The target is profilin from land plants (Embryophyta).

Target sequence: MSWQTYVDDHLMCDLGDEQRLTAAAIIGHDGSVWAQSANFPQLKPEEIEGINKDFAEPGTLAPTGLFINGAKYMVIQGEPNAVIRGKKGAGGVTIKKTTMALVFGIYEEPVTPGQCNMVVERLGDYLIESGL

Starting nanobody, numbered sequentially along the chain: QVQLQESGGGLVQPGGSLRLSCAASGDVLSILAMGWYRQSPGKQRELVATISKKGLTPHVYSVKGRFTISRENAKNAWYLQMNSLKPEDTGVYYCHAIDKDERSSWGQGTQVTVSS

Here is the predicted structure of the unmutated complex.
């Protein structure tokens, strides 16, 4: 199985009524892109550093915001050292940390935060249980 | 800490095979997962394949069906078997490990050159 198959089949899947995440990716903790959907935003090095710091020290992104290719998301309730969630207008992002990687899902209406959380965190939990 | 040393690189013709080895020393029991990466001149380092402690081995699409990652616990060693090599596989190959304290360790790299 390839890392791209996880993105294409488990993240960019139909969520019901032909709704899909806007973009998804699996990115190593060092910022290397292992797999991504078409049009996934390019993360800047400082943005990856900020995400990793918040996972290690929960709450460090909240005062300044979560940035993805310069776009600012308001940090909302996540799970310490496990999940960061962000909101931007009618859309948002879920970031799930695994042993080796970060799983990203970006959504916009009509996809809900709950749908994005479910598919991102389900894949992340599977990878963690597998030791990845 | 964990120290990693790659070996097995070299010059090989297209269609040929190589087997890379990654030997670990130090606190090797703390290793949770490892991967092989490669870097071509002028390009960013990219993932090739990963192996979990449970034996799951996802790879990147570009090496589908050609590369196999494996481990030999008795020797604290990991291997990358590379078959059907292509010129685009040329680069420096690095092994990487993540330990129980979430620390990354990288080897020094081994050169693989695929040319006719």
């Amino acid at each position: 199985m390839s890392w791209q198959t996880y993105v294409d089949d488990h993240l960019m899947c139909d969520l019901g009524d032909e709704q899909r995440l806007t973009a998804a990716a699996i990115i190593g903790h060092d910022g290397s892109v292992w797999a991504q959907s078409a049009n996934f935003p390019q993360l800047k090095p400082e943005e990856i550093e900020g995400i990793n710091k918040d996972f290690a020290e929960p709450g460090t992104l909240a005062p300044t915001g979560l940035f993805i290719n310069g776009a600012k998301y308001m940090v909302i309730q996540g799970e310490p050292n496990a999940v960061i969630r962000g909101k931007k207008g009618a859309g948002g992002v879920t970031i799930k940390k695994t042993t080796m990687a970060l799983v990203f899902g970006i959504y916009e209406e009509p996809v809900t935060p709950g749908q994005c959380n479910m598919v991102v965190e389900r894949l992340g939990d599977y990878l963690i249980e597998s030791g990845l | 800490q964990v120290q990693l040393q790659e070996s097995g690189g070299g010059l090989v013709q297209p269609g040929g095979s190589l087997r890379l080895s990654c030997a670990a020393s130090g606190d090797v029991l703390s290793i949770l997962a490892m991967g092989w990466y490669r870097q071509s001149p002028g390009k960013q380092r990219e993932l090739v394949a990963t192996i979990s402690k449970k034996g799951l081995t996802p790879h990147v699409y570009s090496v589908k069906g050609r590369f196999t990652i494996s481990r030999e616990n008795a020797k604290n060693a990991w291997y990358l078997q590379m078959n059907s090599l292509k010129p685009e596989d040329t680069g420096v190959y690095y092994c990487h490990a993540i330990d129980k304290d979430e620390r990354s360790s990288w080897g020094q790299g081994t050169q693989v050159t695929v040319s006719s």

All structures and binding changes described here are computed predictions, not laboratory measurements.

When T50M and P58Y are modeled together in the binder's CDR2, the predicted complex is strongly destabilized. In the starting design, Thr50 hydrogen-bonds to the target's Trp3 and packs against its Trp3, Trp34 and Met100, while Pro58 rests on the target's Trp3, Tyr6 and Leu132. The candidate has no reliable pose. Lost hydrogen bonding or added bulk could be responsible, and the starting design remains the working design.

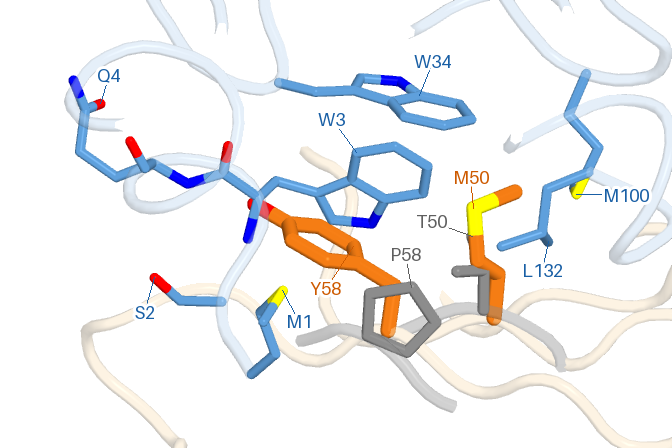
T50M and P58Y, laid onto the earlier pose near the target's Trp3, Trp34, Met100 and Leu132, with old side chains gray, new ones orange and target residues blue. Each close-up shows one of several predicted models, with close polar atoms joined by dashes; the description keeps to bonds found in a majority of the models.

When A33R and L56N are introduced into the working design, predicted binding declines sharply. Ala33 in CDR1 lies against the target's Met100, and Leu56 in CDR2 against its Leu132. Both mutations put polar groups at greasy contacts, which may explain why no dependable pose emerges.

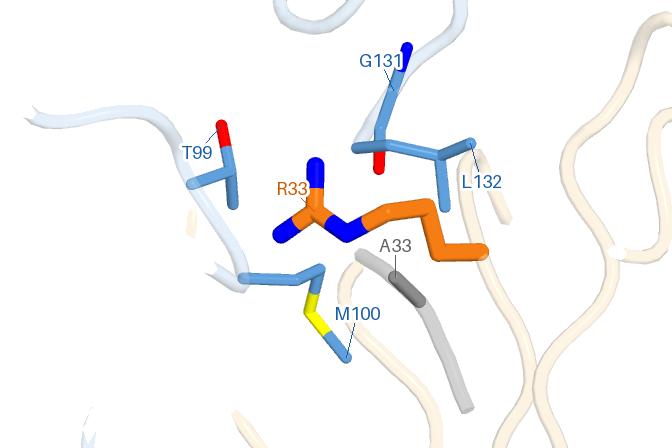
A33R beside the target's Thr99, Met100, Gly131 and Leu132.

In the L32S and A33Q candidate, predicted recognition of the target is far poorer. These CDR1 neighbors originally pack on the target's Thr99 and Met100, respectively. Serine offers less nonpolar surface than leucine, and glutamine needs more room than alanine. The pose becomes uncertain, and the two effects cannot be separated.

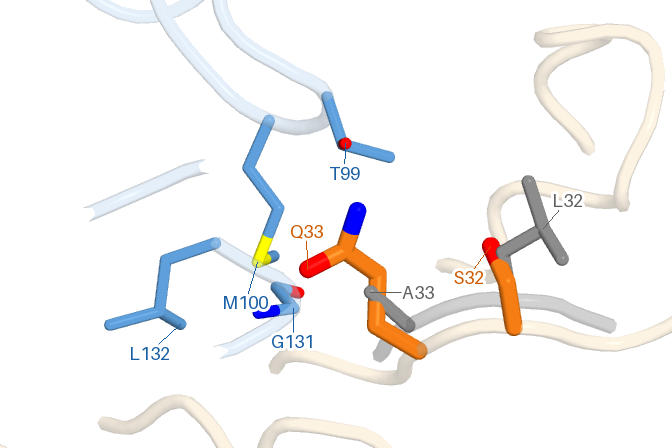
L32S and A33Q near the target's Thr99 and Met100.

For the P58T candidate, predicted affinity falls steeply. The proline ring packed on the target's Trp3, Tyr6 and Leu132, whereas threonine makes no consistent contact and the nanobody docks differently. A short, branched side chain appears to be a poor substitute on this aromatic patch.

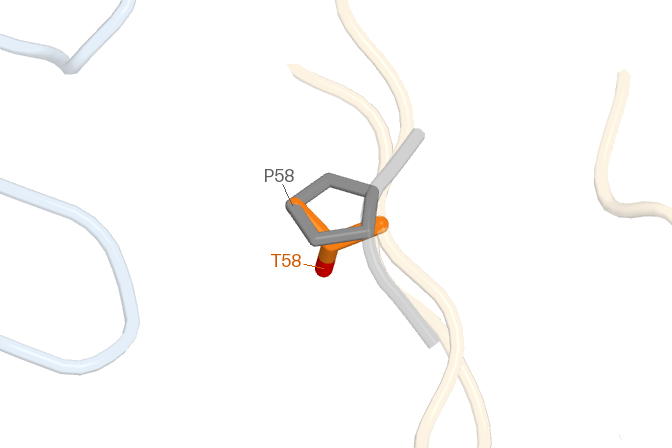
P58T, with the old binder laid onto the new pose and no target residue close enough to draw.

Incorporating A33F is expected to reduce affinity greatly. Phenylalanine keeps alanine's contact with the target's Met100 and also reaches its Trp34 and Leu132. However, the binder's Thr50 loses its packing on Trp34 and Met100, and its Lys54 no longer packs on the target's Glu129. The ring seems to gain contacts by crowding out a neighbor's.

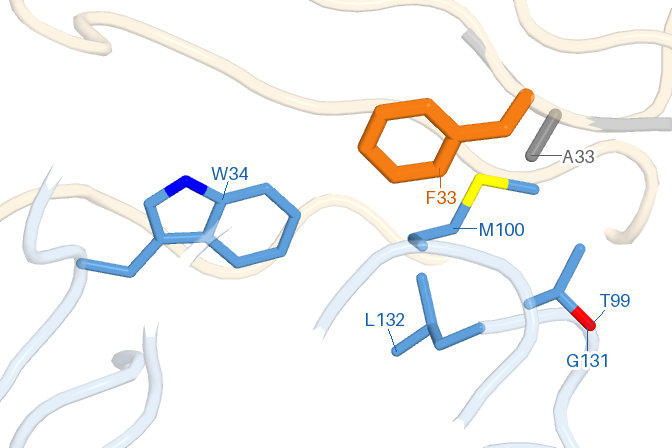
A33F among the target's Trp34, Met100 and Leu132.

For this binder, S52L is predicted to hinder binding severely. Ser52 in CDR2 hydrogen-bonds to the backbone of the target's Ser130 and nestles against its Gly131 and Leu132. Leucine has no hydroxyl for that bond and is probably too large for the space, and no convincing pose is found.

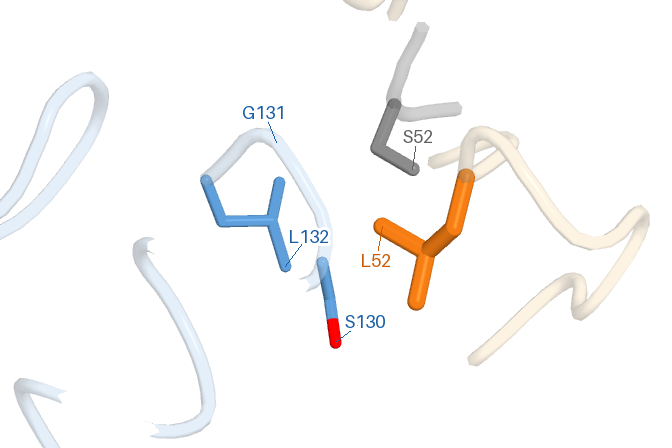
S52L next to the target's Ser130, Gly131 and Leu132.

Modeling S52T with H59W destabilizes the predicted complex. Threonine preserves serine's hydrogen bond and packing. Trp59, also in CDR2, keeps the backbone-to-backbone bonds with the target's Met1 and Trp3 and packs on Met1 and Ser2, but lacks histidine's additional bond to the Met1 backbone. The binder's Lys54 also stops packing on the target's Glu129. These losses may contribute, though neither mutation is tested alone.

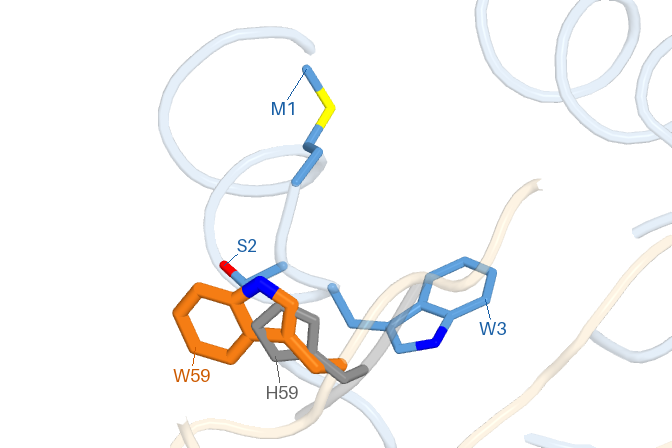
H59W beside the target's Met1, Ser2 and Trp3.

When A33V and K53G enter the working design, predicted binding declines. Valine still packs on the target's Met100. Lys53 in CDR2 only grazed the target's Gly131, and glycine makes no lasting contact. Such small contact changes leave the result unexplained, although valine's bulk or glycine's flexibility could matter.

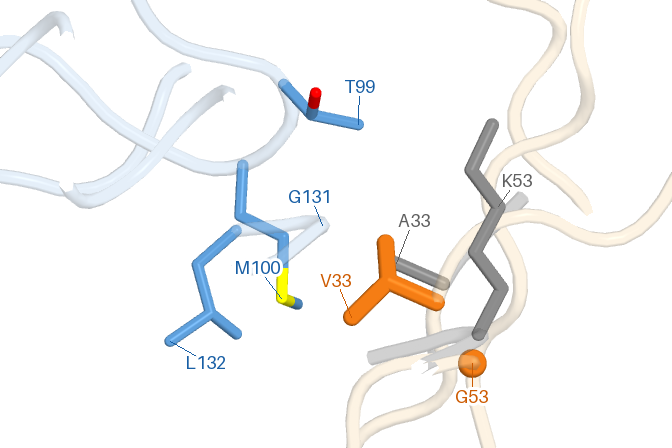
A33V and K53G near the target's Met100, Gly131 and Leu132.

With T50W and K54L, predicted recognition is much poorer than in the working design. The pose changes: Trp50 packs on the target's His29 and Met100, giving up threonine's contacts with Trp3 and Trp34. Lys54 had hydrogen-bonded to the backbone of the target's Glu129, but Leu54 sits against its Asp30 instead, bonding through its own backbone. The original arrangement may be unable to accommodate these side chains.

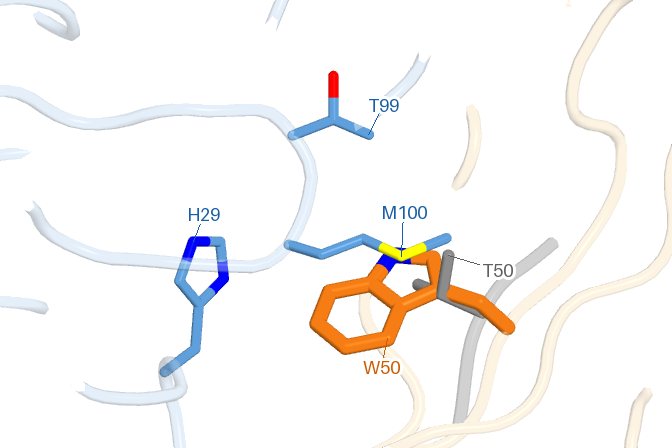
T50W near the target's His29, Thr99 and Met100, with the old binder laid onto the new pose.

For the T57I candidate, predicted affinity rises. This CDR2 position only brushes the target's Met1, before and after. Elsewhere, the binder's framework Trp106 gains packing on the target's Asp30, while its Lys54 loses packing on Glu129. Direct contacts do not explain the gain, which may reflect a subtle shift in how the loop sits. T57I is carried into the working design.

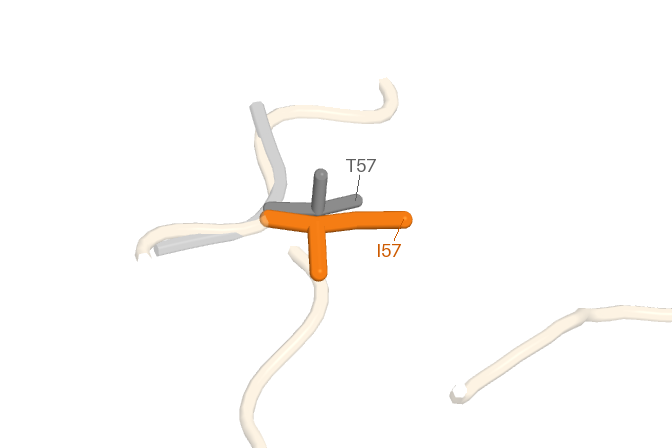
T57I, with no target residue close enough to draw.

Incorporating K54S and P58F is predicted to reduce affinity drastically, and the pose becomes unreliable. Serine is probably too short to reproduce lysine's bond to the backbone of the target's Glu129. Phenylalanine, like tyrosine earlier, may be too bulky where proline meets the target's Trp3, Tyr6 and Leu132. Either could account for the loss.

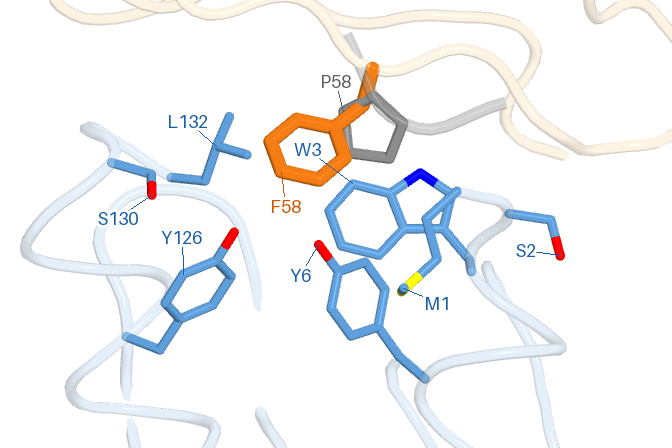
P58F near the target's Trp3, Tyr6, Tyr126 and Leu132.

For this binder, E102Y hinders predicted binding. In the working design, Glu102 in CDR3 forms a salt bridge with the target's Lys97 and a hydrogen bond with its Asn81. Tyrosine packs on the target's Lys97 and Thr99 but makes neither polar interaction, suggesting that a carboxylate is worth more here than extra surface.

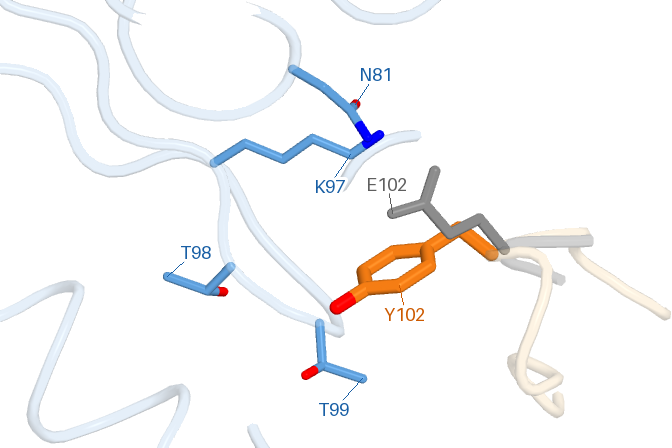
E102Y near the target's Asn81, Lys97 and Thr99.

When P58E and I98K are modeled together, the predicted complex is stabilized. Glu58 keeps proline's packing on the target's Trp3 and Tyr6, trades Leu132 for Met1, and adds a hydrogen bond to Tyr6. In CDR3, Ile98 was packing on the target's Thr99; Lys98 keeps that contact, packs on Met100 and hydrogen-bonds to His29. Both new side chains can lay a flexible carbon stem against the surface while their tips find polar partners.

Nearby, the binder's His96 gains contact with the target's Met100, and its Thr50 shifts from Met100 to Leu132. Its His59 loses the backbone-to-backbone bond with the target's Met1 and its packing on Ser2. Both mutations join T57I in the working design, and they share the credit.

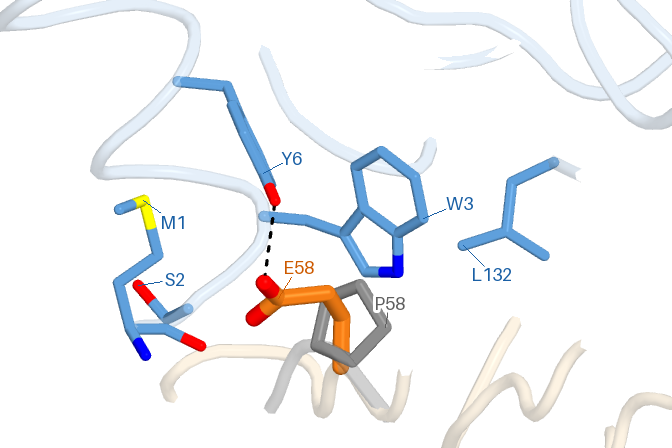
P58E near the target's Met1, Trp3, Tyr6 and Leu132.

When A33G is introduced into this working design, predicted binding drops sharply. Without the methyl group, position 33 hardly reaches the target's Met100. The binder's Lys98 gains packing on the target's His29 but loses Thr99, while its Thr50 and His96 lose the target's Leu132 and Met100, respectively. Given that larger residues also fare poorly, alanine seems to be just the size this space needs.

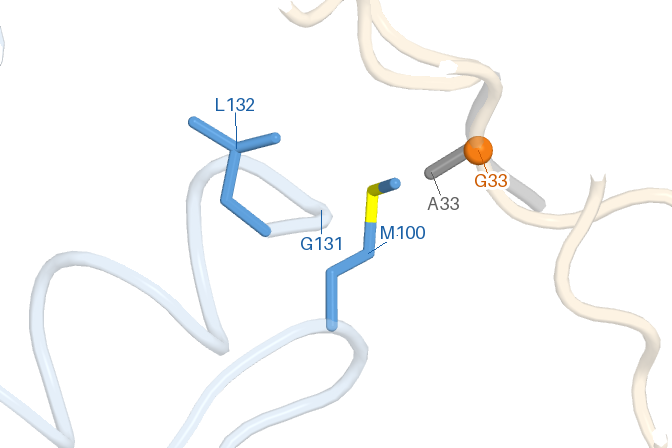
A33G near the target's Met100, Gly131 and Leu132.

In the S52A and E102M candidate, predicted recognition is poorer than in the working design. Ala52 still packs on the target's Gly131 and Leu132 but cannot bond to the Ser130 backbone. Methionine at 102 touches the target's Thr99 and forfeits the polar links to Asn81 and Lys97. Both mutations remove polar interactions, so either or both may be responsible.

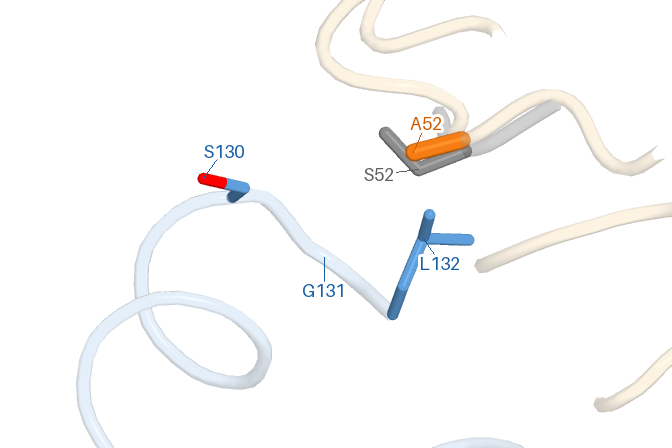
S52A beside the target's Ser130, Gly131 and Leu132.

The best design overall carries T57I, P58E and I98K. It has a confidently modeled interface and is predicted to bind far better than the starting nanobody.

Final sequence: QVQLQESGGGLVQPGGSLRLSCAASGDVLSILAMGWYRQSPGKQRELVATISKKGLIEHVYSVKGRFTISRENAKNAWYLQMNSLKPEDTGVYYCHAKDKDERSSWGQGTQVTVSS

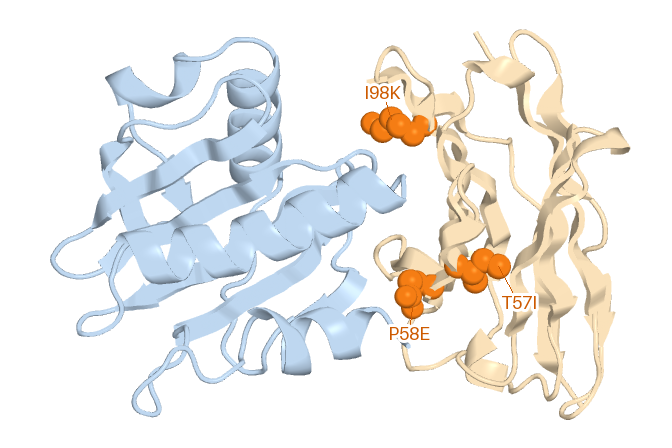
The final complex, with the target pale blue, the binder pale orange and the side chains that differ from the start as orange spheres.

The predictions favor a binder that covers profilin's Trp3, Trp34, Met100 and Leu132 with closely fitting side chains. On the binder, that means alanine at 33, threonine at 50 and leucines at 32, 47 and 56, with Ala33 the best supported by single mutations. Around this core, they favor polar groups with specific target partners: Ser52 and Lys54 for the backbone of Ser130 and Glu129, and Glu102 for Lys97 and Asn81. The binder's Arg45 also pairs with the target's Asp30, though it was never varied, and its His59 bonds to Trp3 through the backbone.

Predicted gains come from isoleucine at 57, apparently acting indirectly, and from Glu58 and Lys98 together, which combine packing with hydrogen bonds to the target's Tyr6 and His29. The predictions argue against enlarging or shrinking Ala33, placing leucine at 52 or threonine at 58, and giving up the charge at 102. Bulkier residues at 50 and aromatic rings at 58 also look unfavorable, although they were tried only alongside other mutations.